User: The target is a CRM domain-containing protein from Archaeoglobi.

Target sequence: MKDVVTINVGKNGVTESLINEINFLLEKRGAVKVRMLRNFRESSGKDKKELAREIASKVKGRLVDFRGFVLTFER

Starting nanobody, numbered sequentially: QVQLVESGGGLAKPGGSLRLSCVATGTDILILVGGWYRQAPGKDRELVAEIDLKRDTNYADSVKGRFTISRDDAKNAVYLQMSDLKSEDTAVYYCNIRAFDLSRRPSRLQDYWGQGTRVTVSS

Reply: All structures and effects on binding described here are computed predictions, not measurements.

User: With the starting nanobody as the reference, what do p.Asp28Tyr and p.Leu30Glu in CDR1 do?

Reply: Predicted affinity falls sharply. In the reference, Asp28 forms a salt bridge with target Lys49, and Leu30 rests against target Arg53 and Phe66. Tyrosine removes the negative charge, while glutamate puts one beside an aromatic ring. Either could hurt, but the variant cannot be placed reliably, so its contacts are unknown.

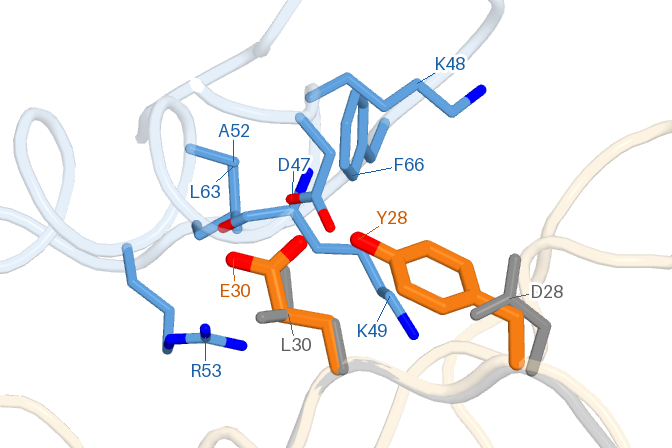
The p.Asp28Tyr and p.Leu30Glu variant laid onto the reference pose near target Lys49, Arg53 and Phe66, with old side chains gray, new ones orange and target residues blue. Dashes in these pictures mark polar contacts in a single prediction; some don't hold up in repeat predictions, and the text doesn't count them.

User: What about p.Arg105Tyr and p.Pro106His in CDR3?

Reply: This pair is predicted to be beneficial and becomes the reference. Arg105 has no lasting contact, whereas Tyr105 lies against target Arg67 and Gly68, with a main-chain hydrogen bond to Gly68. Pro106 only packs against Arg67; histidine also hydrogen-bonds to it and to target Asp65. Shedding a positive charge near Arg67 and adding polar contacts may both help.

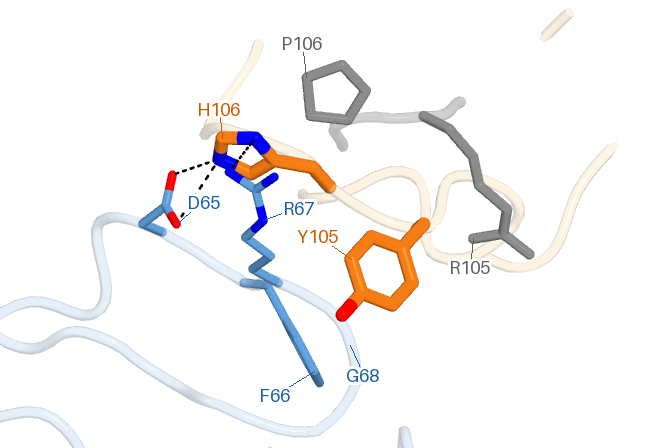
Substitutions p.Arg105Tyr and p.Pro106His beside target Asp65, Arg67 and Gly68.

User: How do p.Leu53Ile and p.Arg55Gly in CDR2 fare?

Reply: Predicted affinity rises, and both are carried forward. Binder Leu53 touches target Arg53, and isoleucine extends that contact to Ala56 on the same helix. Position 55 has no stable partner before or after. The backbones of binder Ile29 and Asp73 also gain hydrogen bonds to target Lys49, suggesting a better seat on the helix, though neither substitution can be credited alone.

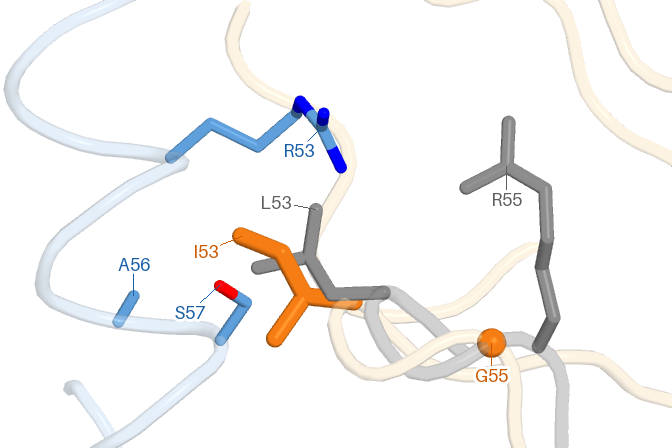
Substitutions p.Leu53Ile and p.Arg55Gly near target Arg53, Ala56 and Ser57.

User: And p.Ile53Val with p.Leu109Asp in CDR3?

Reply: The variant is expected to reduce affinity, so Ile53 and Leu109 stay. Valine still reaches target Arg53 and Ala56, and position 109 only grazes the target strand around Val64 with either residue. Binder Arg108 gains a salt bridge to target Asp65, while Leu30 loses target Phe66. Reduced hydrophobic surface may matter, but the contacts give no clear explanation.

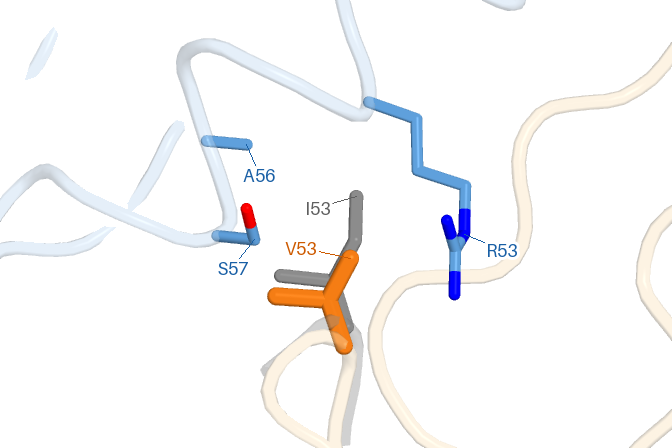
Substitution p.Ile53Val facing target Arg53, Ala56 and Ser57.

User: What happens with p.Leu102Gln and p.Tyr105Leu in CDR3?

Reply: They are predicted to be strongly deleterious. Leu102 packs against target Lys49 and Phe66; glutamine keeps Phe66 but trades Lys49 for a hydrogen bond to target Lys48. Leu105 loses the tyrosine's hold on target Arg67 and Gly68. Binder Asp73, Asn76 and His106 lose hydrogen bonds too, so the new polar contact seems poor compensation.

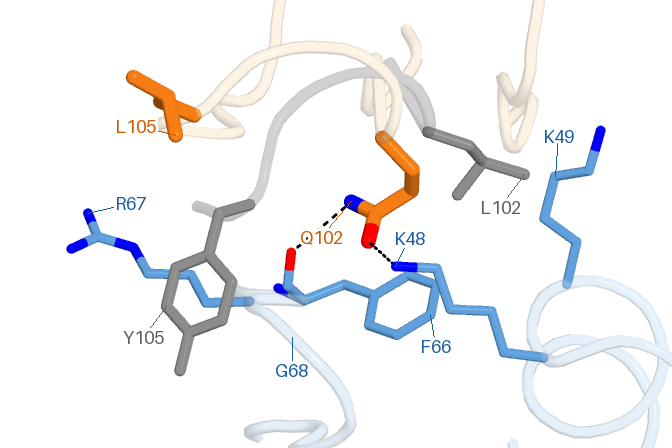
Substitutions p.Leu102Gln and p.Tyr105Leu near target Lys48, Lys49, Phe66, Arg67 and Gly68.

User: How about p.Phe100Tyr and p.Ser107Phe, both in CDR3?

Reply: A large drop in affinity is predicted. Phe100 covers the target strand from Leu63 to Phe66, and Ser107 pairs its backbone with Phe66. An added hydroxyl and a bulky ring could crowd this close approach, although no dependable binding arrangement emerges to show it.

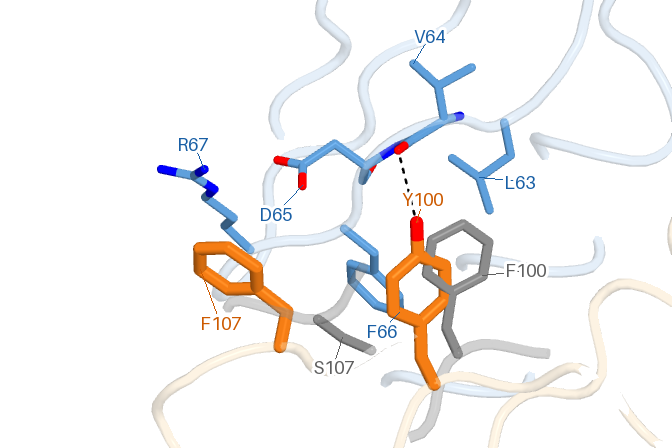
Substitutions p.Phe100Tyr and p.Ser107Phe along target residues Leu63 to Arg67.

User: What is the effect of p.Leu30Trp with p.His106Lys?

Reply: This combination is expected to reduce affinity greatly. Leu30 sits against target Arg53 and Phe66, while His106 hydrogen-bonds to target Asp65 and Arg67. Tryptophan may be too large, and lysine would bring a positive charge near Arg67. Both ideas are tentative because the variant's position is uncertain.

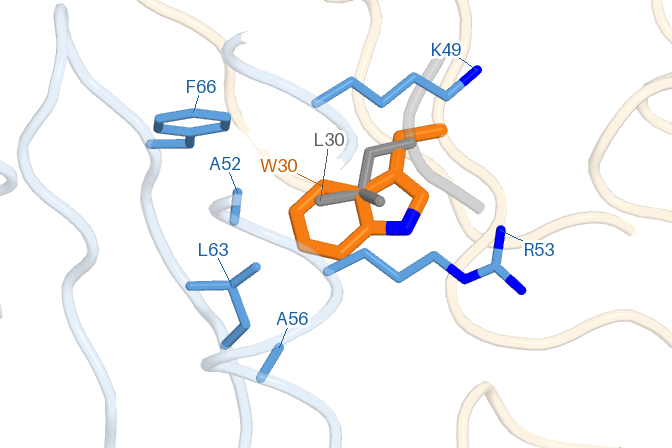
Substitution p.Leu30Trp among target Lys49, Ala52, Arg53, Leu63 and Phe66.

User: Suppose CDR3 takes p.Tyr105Ile, p.Ser107Asp and p.Arg108Thr?

Reply: Predicted affinity falls steeply. Ile105 loses the tyrosine's contacts with target Arg67 and Gly68. Asp107 merely brushes target Asp65 and Phe66, without the serine's backbone bond, and Thr108 gives up the arginine's faint contact with Asp65. His106 loses its bond to Asp65 as well. Moving the loop's charge toward negative beside this acidic residue may help loosen it.

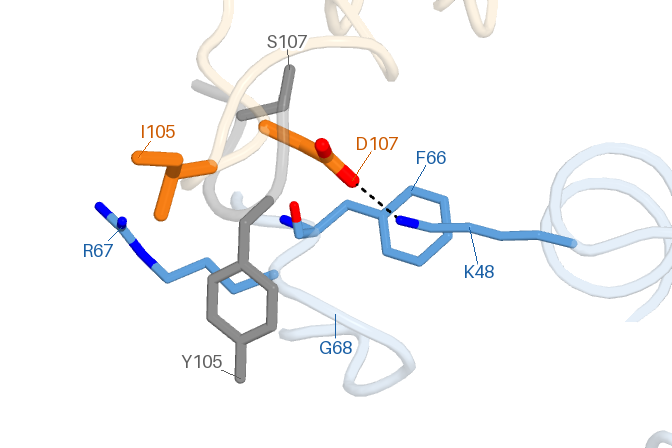
Substitutions p.Tyr105Ile and p.Ser107Asp near target Phe66, Arg67 and Gly68.

User: What of p.Ala99Gly, p.Phe100Leu and p.Ser103Gly in the same loop?

Reply: Together they are expected to enhance affinity, making this the new reference. Leu100 keeps the phenylalanine's contacts with target Leu63, Asp65 and Phe66 but not Val64. Positions 99 and 103 have no persistent contacts either way. Binder Ser107 adds a hydrogen bond to the Phe66 backbone, and Leu109 packs against target Arg62. A smaller side chain and flexible glycines may let the loop settle along the strand, despite binder Arg98 nearing the like-charged Arg62 and Lys54 losing a bond to target Val59.

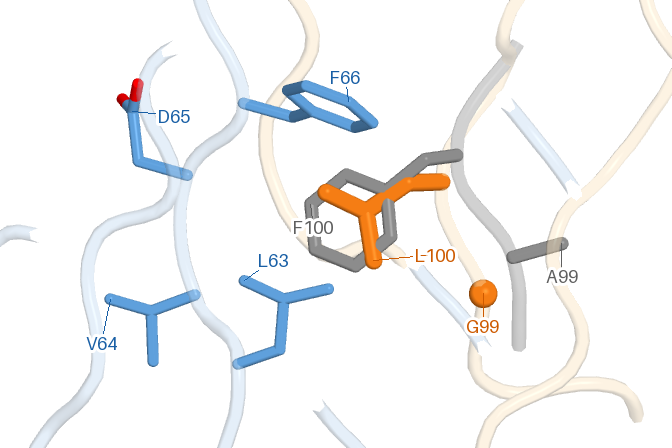
Substitutions p.Ala99Gly and p.Phe100Leu beside target residues Leu63 to Phe66.

User: How does the reference respond to p.Leu30Phe and p.Leu100Tyr?

Reply: The pair is predicted to be highly deleterious. Leu30 now touches only target Arg53, while phenylalanine also reaches Lys49, Ala52, Leu63 and Phe66. Tyr100 keeps the leucine's packing and adds hydrogen bonds to the target backbone from Leu63 to Asp65. Yet binder Ser107 loses both bonds to Phe66. The rings may gain their contacts by disturbing the loop's pairing with the strand.

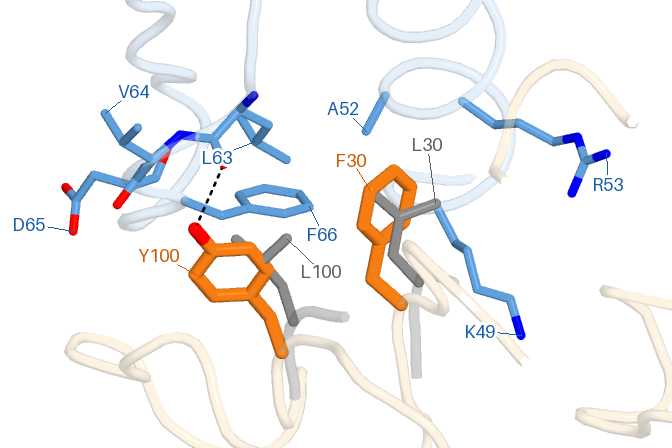
Substitutions p.Leu30Phe and p.Leu100Tyr near target Lys49, Arg53, Leu63 and Phe66.

User: And p.Asp28Leu with p.Arg98Tyr in CDR3?

Reply: Predicted affinity drops markedly. Tyrosine would remove Arg98's possible repulsion with target Arg62, but leucine cannot replace Asp28's salt bridge to target Lys49. The lost bridge is a plausible cause, though the variant yields no trustworthy pose.

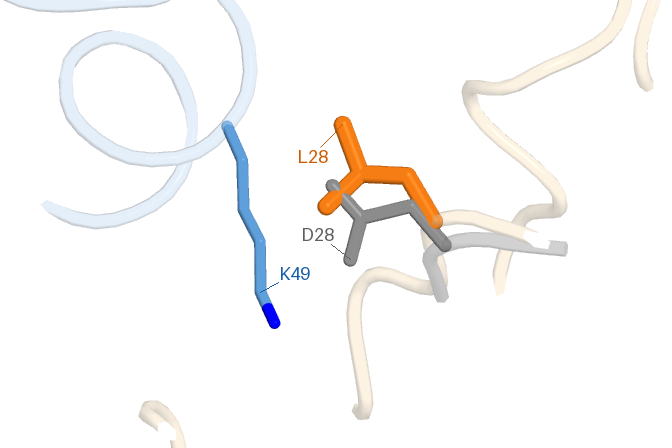
Substitution p.Asp28Leu next to target Lys49.

User: What do p.Ile29Gln in CDR1 and p.Tyr105His do?

Reply: They are expected to reduce affinity substantially. Gln29 retains the isoleucine's backbone bond to target Lys49. His105 retains the bond to target Gly68 but lacks the tyrosine's packing on Arg67 and Gly68, and binder Ser107 loses one bond to target Phe66. The smaller ring may cover this patch poorly, though the glutamine could also contribute.

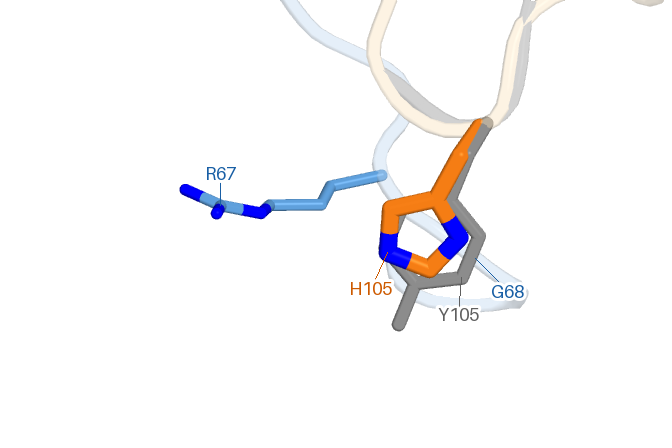
Substitution p.Tyr105His beside target Arg67 and Gly68.

User: How about p.Leu100Phe with p.His106Arg?

Reply: This variant is predicted to be deleterious. Phe100 regains target Val64. Arg106 turns the histidine's hydrogen bond with target Asp65 into a salt bridge, but puts a positive charge close to target Arg67. Binder Ser107 loses a bond to target Phe66, and Leu109 loses target Arg62. Repulsion, extra bulk or both may outweigh the gains.

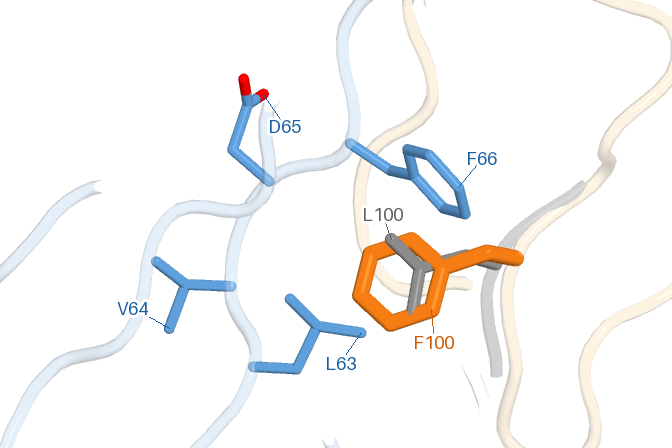
Substitution p.Leu100Phe against target residues Leu63 to Phe66.

User: What follows from p.Asp28Glu, p.Lys54His in CDR2 and p.Leu102Arg?

Reply: Predicted affinity falls a long way. Glutamate keeps Asp28's charge but lengthens its reach toward target Lys49, and histidine alters the side chain resting on target Ser57. Arginine puts a positive charge where Leu102 meets target Lys49 and Phe66, which looks unfavorable. With no reliable model of the complex, the cause remains open.

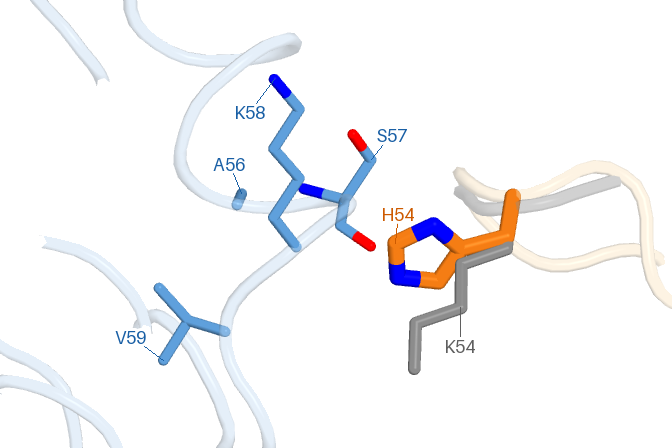
Substitution p.Lys54His near target Ala56, Ser57 and Val59, with the variant laid onto the reference pose.

User: And p.Asp28Val with p.Leu109Thr?

Reply: These are predicted to be severely deleterious. Val28 loses the salt bridge to target Lys49 and finds no steady partner. Leu109 packs against target Arg62 and Val64 and pairs with the Val64 backbone, whereas Thr109 touches Asp65 and bonds to Phe66. The nanobody adopts a different pose, suggesting that one or both original residues help hold its alignment.

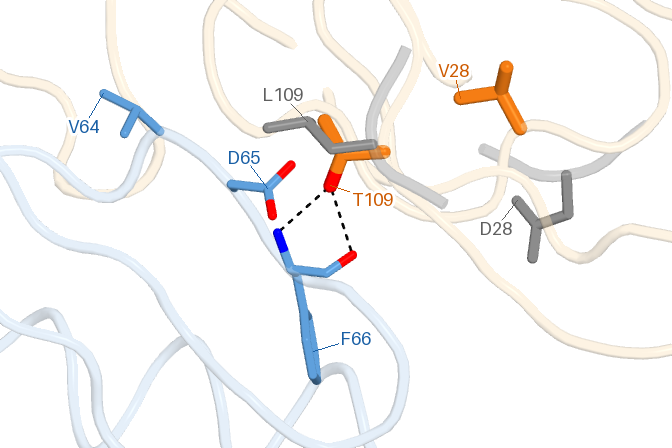
Substitutions p.Asp28Val and p.Leu109Thr, with target Val64, Asp65 and Phe66 drawn and the reference laid onto the new pose.

User: What about p.Leu100Val, p.Tyr105Ala and p.Leu109Tyr?

Reply: A large loss of affinity is expected. Val100 keeps target Leu63 and Phe66 but no longer reaches Asp65. Ala105 preserves the backbone bond to target Gly68 without the tyrosine's packing, and Tyr109 makes the same contacts as leucine. Binder Ser107 also loses a bond to Phe66. The thinner packing at 100 and 105 is a likely contributor.

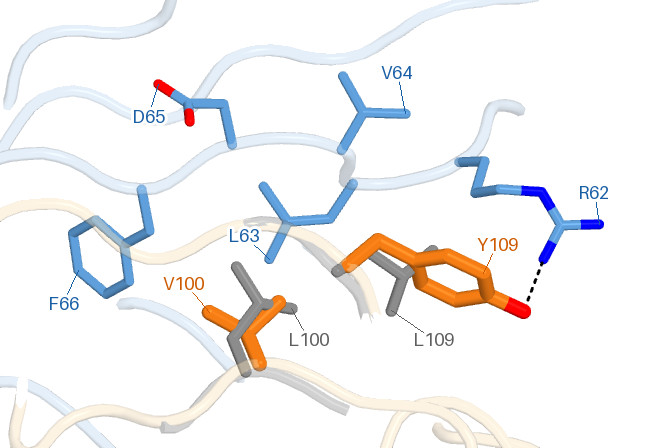
Substitutions p.Leu100Val and p.Leu109Tyr along target residues Arg62 to Phe66.

User: How do p.Ile29Phe and p.Leu30Phe fare?

Reply: Predicted affinity falls heavily. Phe29 keeps the backbone bond to target Lys49, and Phe30 spreads from target Arg53 onto Lys49, Ala52 and Leu63. However, binder Asp28 stops packing against Lys49, and framework residues Asp73 and Asn76 lose their hydrogen bonds to it. The added bulk seems to disrupt the network around this lysine.

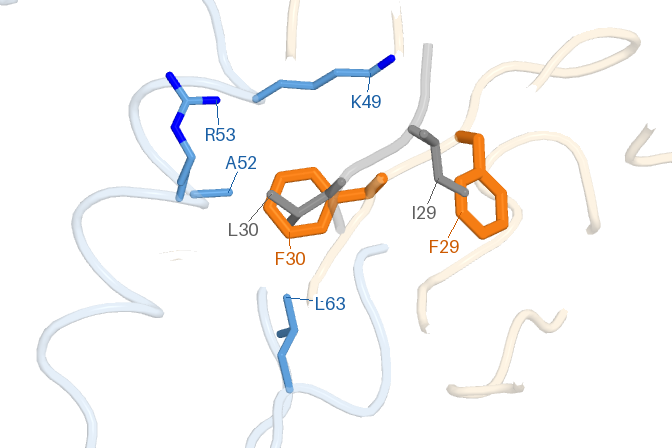
Substitutions p.Ile29Phe and p.Leu30Phe near target Lys49, Ala52, Arg53 and Leu63.

User: Which design is best overall, and what does this target want?

Reply: The best carries p.Leu53Ile, p.Arg55Gly, p.Ala99Gly, p.Phe100Leu, p.Ser103Gly, p.Arg105Tyr and p.Pro106His. Its predicted affinity is far above that of the start, and its interface is modelled with confidence.

Final sequence: QVQLVESGGGLAKPGGSLRLSCVATGTDILILVGGWYRQAPGKDRELVAEIDIKGDTNYADSVKGRFTISRDDAKNAVYLQMSDLKSEDTAVYYCNIRGLDLGRYHSRLQDYWGQGTRVTVSS

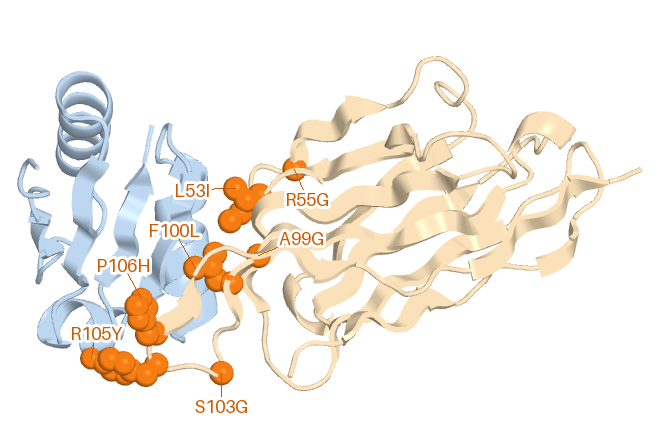
The whole final complex, with the target pale blue, the binder pale orange and side chains that differ from the start as orange spheres.

Substitutions always come in groups here, so preferences at single positions are inferences. On the target helix, the predictions favor surrounding Lys49 with a short acid at binder position 28 and hydrogen bonds from Ile29, Asp73 and Asn76. Asp73 also forms a salt bridge with target Arg53, while binder Leu30 and Ile53 provide medium-sized aliphatic packing against that arginine.

Along target Arg62 to Gly68, they favor backbone pairing from binder positions 105, 107 and 109, with a small serine at 107. Leucines at 100, 102 and 109 cover the strand, tyrosine at 105 lies against target Arg67 and Gly68, and histidine at 106 hydrogen-bonds to target Asp65.

The predictions argue against replacing Asp28 or Tyr105, placing aromatic rings at 30 or tyrosine at 100, and adding positive charge at 102 or 106. Extra contacts appear to be a poor trade when they cost the Lys49 network or the backbone pairing with the strand.